Researcher: The target is 8-oxo-dGTP diphosphatase from Exiguobacterium.

Target sequence: MNREVWDLLDENRQPLGRTHFRGDELEPHTFHTVIEVFTFDPDGRLLLSKRHPDKTYPLLWEGTGGSILAGETSRQGAVRELKEELGLYVLPEQLRFVTTIKRGTYFLDMYCLVCEKPIDFERLSLQADEVVDVTLQEWETVLECVELVPSVRERLIQYGHLIRP

Starting minibinder: DPLAGFKIDPVEGETPEETVERLREALKPLPPNIASRAVMRLSDDERFRHLREVLEEVLLALADEHPPH

Co-folded model of the target and the binder:
């Protein structure tokens, strides 16, 4: 079983009691959960990941994210994605919930993580087929200094006041 | 080329919002990853520089339907 499996939700985020294989056509009016984590170092710089050239939105910068798997809570999915994409190990309680945004096929749960220690890039373990680079950006200039995935750029503009530590 | 033959430029009398919707509908038969890559290629194409805001809105609408992950 190599494909991700997602728990399906109705429009009010109530469980439908059935699952969906990633890549199959999503049943109309059903939803799943996606998480996004914005990670900051102790000096308030934003950690960003550069998408692999084979992904959609190739070579654009983003936070850490992905769909949660069937049986996971949102926080469990966020912890797992940080570990898988970056090799960054955290406890669920270290994540601060920011907000939930309802989209056309998913609920997006946004989290903030503030690392207590400087982020040592050499200690990260990047998922080679997902992430090709990392950067730390000053909040005040991030929108000008890197090319962000368009939807990430919009969330940083719209929710930045909630995302920042 | 998944967008061969698509009319990218606005149709006569079309508002920017109507152009976004027409392009979104034209992309609907494509797999989401193919659709988003096609729009990204258009946004980098100098022939469509005048449509940059429209193409960005199409990308946002695609992300609303299909998370980038």
């Amino acid at each position: 079983m190599n494909r991700e499996v997602w728990d399906l939700l109705d429009e009010n985020r109530q469980p439908l009691g059935r699952t969906h294989f990633r890549g199959d056509e999503l049943e109309p009016h059903t939803f799943h959960t996606v998480i996004e984590v914005f990670t900051f170092d102790p000096d308030g710089r934003l950690l960003l990941s550069k998408r692999h050239p084979d992904k959609t939105y190739p070579l654009l910068w983003e936070g850490t994210g992905g769909s949660i798997l069937a049986g996971e809570t949102s926080r469990q999915g966020a912890v797992r994605e940080l570990k898988e994409e970056l090799g960054l190990y955290v406890l669920p309680e270290q994540l601060r919930f920011v907000t939930t945004i309802k989209r056309g096929t998913y609920f997006l749960d946004m989290y903030c993580l503030v690392c207590e220690k400087p982020i040592d890039f050499e200690r990260l373990s990047l998922q080679a087929d997902e992430v090709v680079d990392v950067t730390l950006q000053e909040w005040e200039t991030v929108l000008e200094c890197v090319e962000l995935v368009p939807s990430v750029r919009e969330r940083l503009i719209q929710y930045g006041h909630l995302i920042r530590p | 080329d998944p967008l061969a033959g698509f009319k990218i430029d606005p149709v006569e009398g079309e508002t920017p919002e109507e152009t976004v919707e027409r392009l979104r509908e034209a992309l609907k038969p494509l797999p989401p990853n193919i659709a988003s890559r096609a729009v990204m290629r258009l946004s980098d194409d100098e022939r469509f520089r005048h449509l940059r805001e429209v193409l960005e809105e199409v990308l946002l609408a695609l992300a609303d339907e299909h998370p980038p992950h």

Every structure and binding effect we discuss is computed, not measured.

What does L62F/D64S/P67Y do to the binder?

Modeller: Predicted affinity is about unchanged, so the starting design remains the incumbent. There, L62 grazes target Y57, D64 lies against target R103 and hydrogen-bonds to the target's G104 backbone, and P67 rests on target V34 and Y106. The variant cannot be placed reliably, so we can't tell whether those contacts survive.

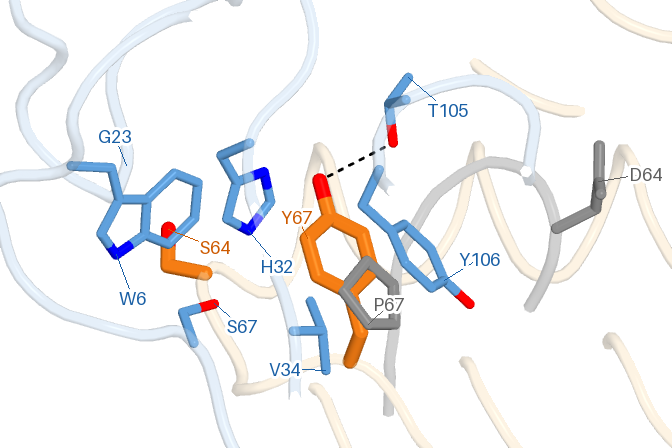
Binder mutations P67Y and D64S near target V34, T105 and Y106, with old side chains gray, new ones orange and target residues blue. The close-ups each come from a single predicted structure, whose polar contacts are dashed; only those that persist from model to model count as bonds in the text.

Researcher: And K28R/R49A, in the first and third helices?

Modeller: The predicted effect is neutral, and the incumbent stays. Neither position keeps a lasting contact with the target, before or after.

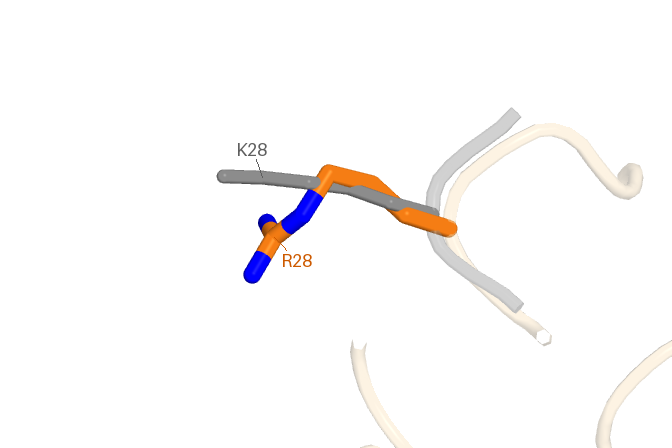
Binder mutation K28R, with no target residue near enough to draw.

Researcher: What about H66E, in the C-terminal tail?

Modeller: It is expected to reduce affinity. H66 only brushes target Y106, and the glutamate variant has no dependable pose, so the contacts don't explain the loss.

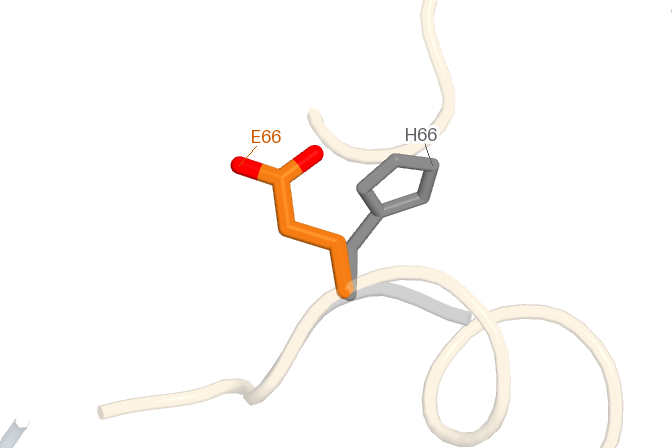
Binder mutation H66E, with no target residue within drawing range.

Researcher: How does L59R/H66S fare?

Modeller: The pair is computed to be unfavorable. L59, in the third helix, nestles against target Y57 and P150, whose rings may suit leucine better than charged arginine. But the new pose is uncertain, and losing H66 could contribute too.

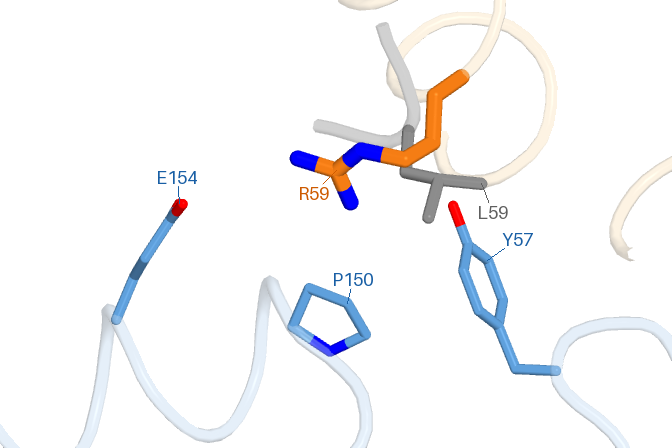
Binder mutation L59R beside target Y57, P150 and E154.

Researcher: What happens with S36M/D64E?

Modeller: The predicted effect is negative. S36, in the second helix, sits against target Y57, while D64 meets target R103 and G104. Both side chains grow longer and might fit less well, but without a trustworthy pose I can't blame either one.

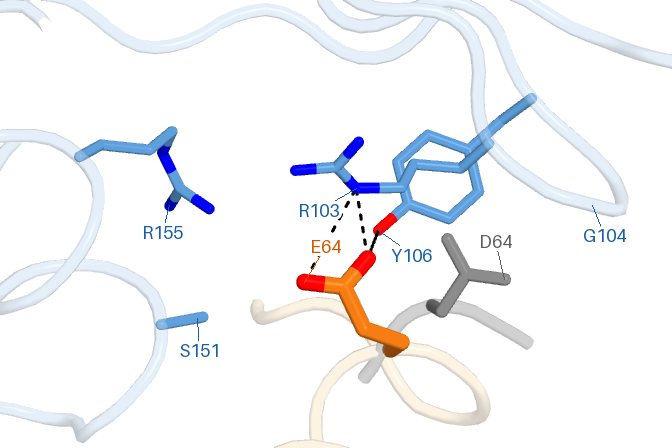
Binder mutation D64E near target R103, G104 and Y106.

Researcher: And L59F by itself?

Modeller: That is expected to reduce affinity, and its placement is unclear. Phenylalanine is still hydrophobic, so I infer that the spot between target Y57 and P150 favors leucine's size and shape, which also fits the arginine design.

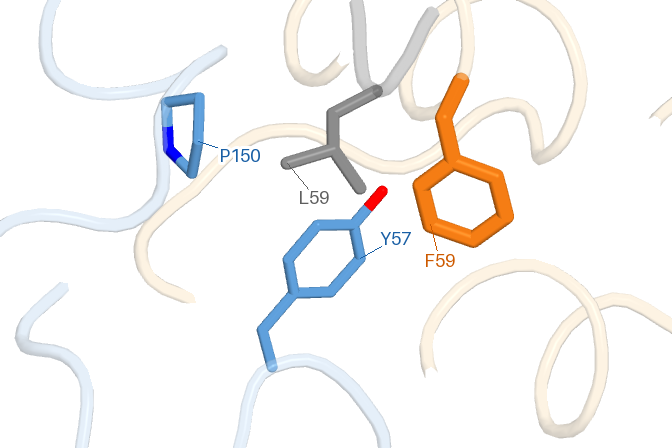
Binder mutation L59F, overlaid on the earlier design's pose, with target Y57 and P150.

Researcher: What does E56W do in the same helix?

Modeller: It is computed to be roughly neutral and isn't kept. Glutamate skims target P150, whereas tryptophan lies against both P150 and target R153. The added contact brings no evident benefit.

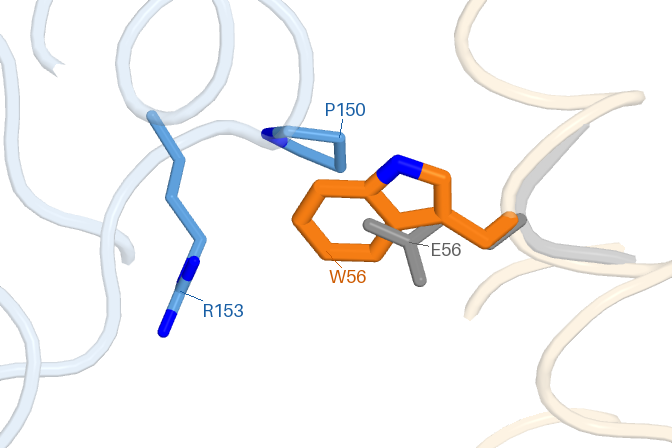
Binder mutation E56W beside target P150 and R153.

Researcher: How about M40F, in the second helix?

Modeller: The predicted effect is negative. M40 leans on the target's L60. Flexible methionine may adapt to that surface better than a rigid ring, though no reliable pose is available to show it.

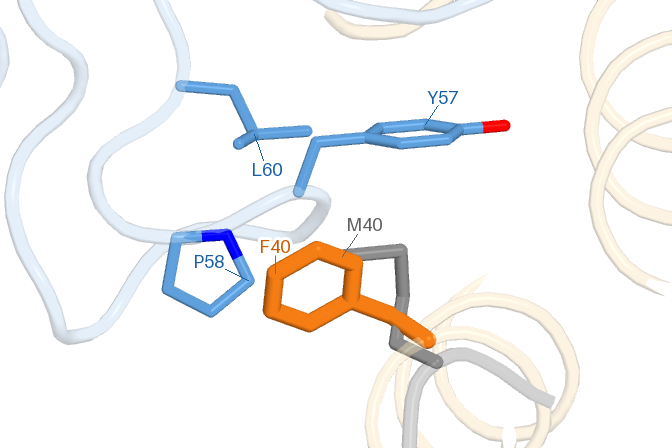
Binder mutation M40F near target Y57, P58 and L60.

Researcher: What comes of E56D/P68A?

Modeller: It is computed to be unfavorable, with the pose unresolved. E56 has little contact to lose, but P68 rests against target Y57 and hydrogen-bonds through its backbone to target R51. Alanine could loosen the tail, although the two mutations can't be separated.

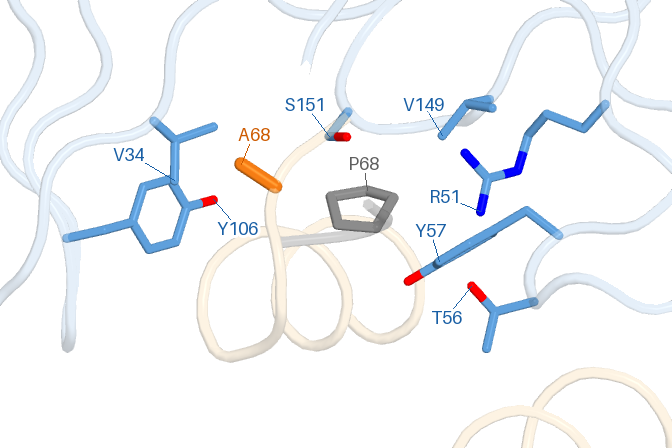
Binder mutation P68A, overlaid on the earlier design's pose, near target R51, T56 and Y57.

Researcher: And S36F/L62K?

Modeller: Together they are expected to reduce affinity. Both original residues touch target Y57, L62 only lightly, and the variant's placement is uncertain. As with methionine, a large hydrophobic group at 36 may crowd that area, but neither is tested alone.

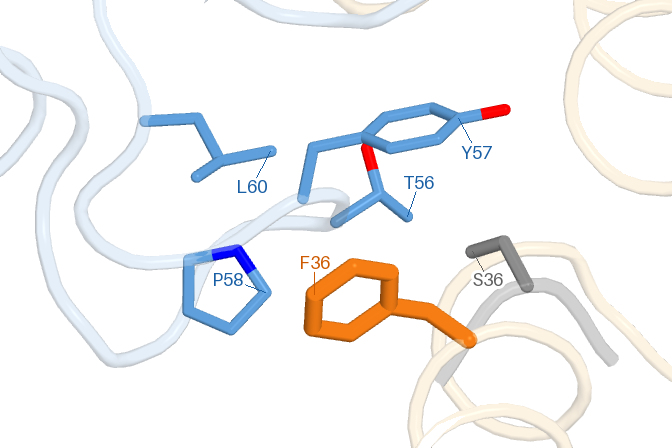
Binder mutation S36F beside target T56, Y57 and P58.

Researcher: What about N33R/L60I, in the second and third helices?

Modeller: The predicted effect is positive, and this design becomes the incumbent. N33 hardly reaches target T56, while the longer arginine settles against it. At binder position 60, isoleucine keeps leucine's contact with target P150 and trades target S151 for E154. Either change in fit could account for the gain.

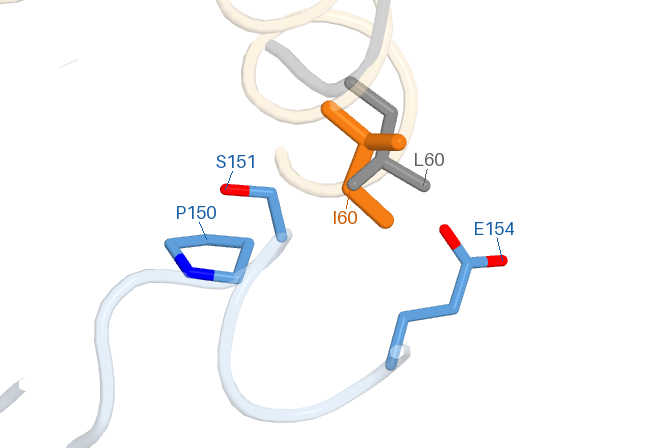
Binder mutation L60I with target P150, S151 and E154.

Researcher: How does R41A/I60D/H69R compare with that incumbent?

Modeller: It is computed to be strongly unfavorable, and no dependable pose emerges. R41 has no persistent target contact. Aspartate at 60 would replace a hydrophobic contact on target P150 with a negative charge near target E154. H69 lies against target G65 and G66, with a backbone hydrogen bond to target R22, so arginine there could also meet a like charge. Both are plausible causes.

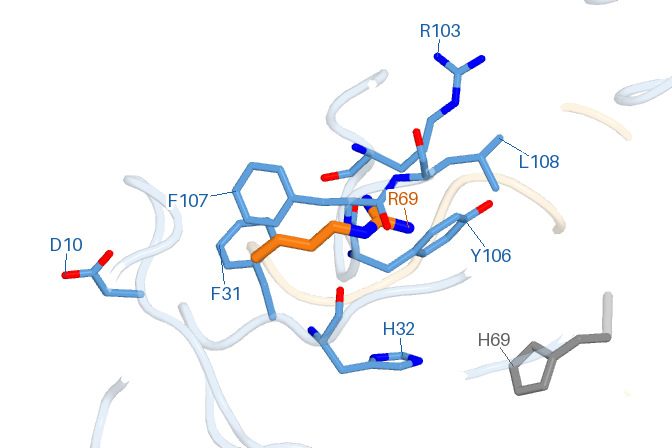
Binder mutation H69R, overlaid on the earlier design's pose, near target H32, R103 and Y106.

Researcher: And H69L alone?

Modeller: It is expected to enhance affinity greatly, making it the new incumbent. Leucine contacts target W6, R22, V34, G66 and S67, and its backbone hydrogen-bonds to target K55. I infer that the hydrophobic surfaces of W6 and V34 suit it better than they do the more polar histidine. The gain comes even though binder R37 loses touch with target P58, and binder A63 and P68 lose backbone hydrogen bonds to target Y57 and T56, respectively.

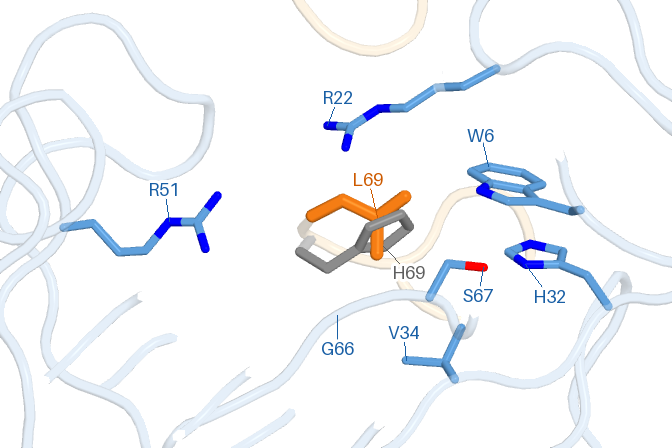
Binder mutation H69L among target W6, R22, V34, G66 and S67.

Researcher: What if that position then changes by L69R?

Modeller: The predicted effect is negative, so leucine stays. Arginine gives up target W6, V34, G66 and S67 and brings its positive charge close to target R22. Its backbone hydrogen-bonds to target R51, K55 and T56, and binder E65 and P67 gain contacts, while P68 loses its bond to R51. Lost hydrophobic contact and repulsion seem to outweigh the additions.

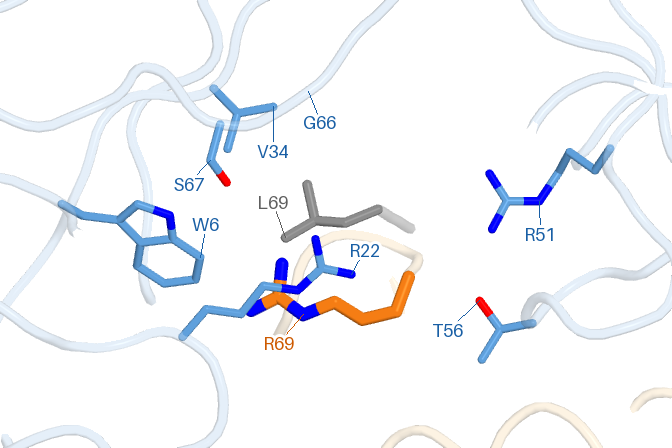
Binder mutation L69R near target W6, R22, V34 and R51.

Researcher: What does A63E do, in the third helix?

Modeller: It is computed to be unfavorable and is dropped. Glutamate retains alanine's backbone hydrogen bond to target Y106 and adds hydrogen bonds to target Y57 and S151. Binder I60 and D64 gain contacts too, though binder S36 parts from Y57. The contacts alone don't explain the result, but burying a charge may cost more than the new bonds repay.

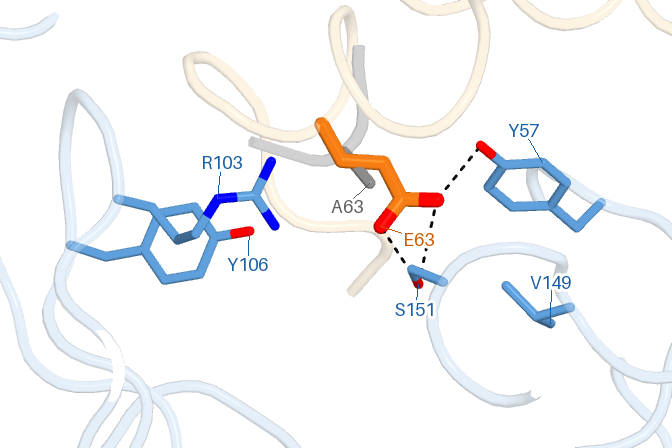
Binder mutation A63E among target Y57, Y106 and S151.

Researcher: And S36D/E53P/E56Q?

Modeller: This design is expected to enhance affinity and takes over as the incumbent. D36 keeps serine's contact with target Y57, adds target T56, and hydrogen-bonds to the Y57 backbone. Binder R37 regains target P58, and binder A63 recovers its backbone bond to Y57. Binder position 53 stays clear of the target, and Q56 only skims target P150, as glutamate does. A compact hydrogen-bond acceptor at 36 is a plausible explanation, but no variant isolates it.

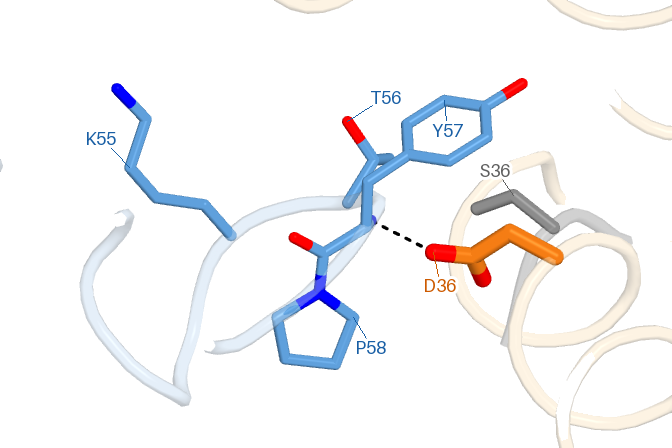
Binder mutation S36D beside target K55, T56, Y57 and P58.

Researcher: Which design is best overall?

Modeller: That last one, carrying N33R/S36D/E53P/E56Q/L60I/H69L. Its predicted binding is far better than the starting design's, and its interface is modelled with confidence.

Final sequence: DPLAGFKIDPVEGETPEETVERLREALKPLPPRIADRAVMRLSDDERFRHLRPVLQEVLIALADEHPPL

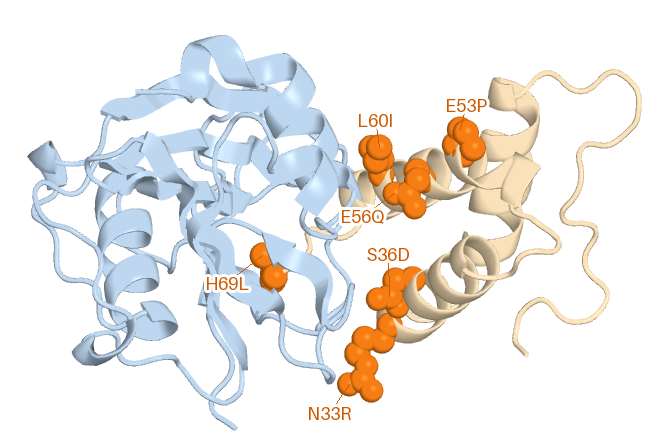
The final complex, with the target pale blue, the binder pale orange and side chains that differ from the start as orange spheres.

Researcher: So what does this target want from a binder?

Modeller: The predictions most clearly favor hydrophobic leucine at binder position 69, against target W6 and V34. Just before it, P67 meets target V34 and Y106, and P68 meets target R51 and Y57.

In the third helix, they favor aliphatic L59 and I60 around target P150, and small A63, whose backbone bonds to target Y57 and Y106. D64 and the E65 backbone engage the target loop from R103 to T105.

The second helix follows the target's P53 to L60 stretch, with R33, compact D36 and R37 hydrogen-bonding to its backbone and flexible M40 covering target P58 and L60. Support for R33, D36 and I60 comes only from combined mutations.

The predictions disfavor arginine at binder position 69, phenylalanine at 40 or 59, and glutamate at 63 or 66. Less certainly, they argue against bulky hydrophobic residues at 36, arginine at 59, aspartate at 60 and alanine at 68. Extra contacts alone, as at 56 and 63, do not ensure better predicted binding.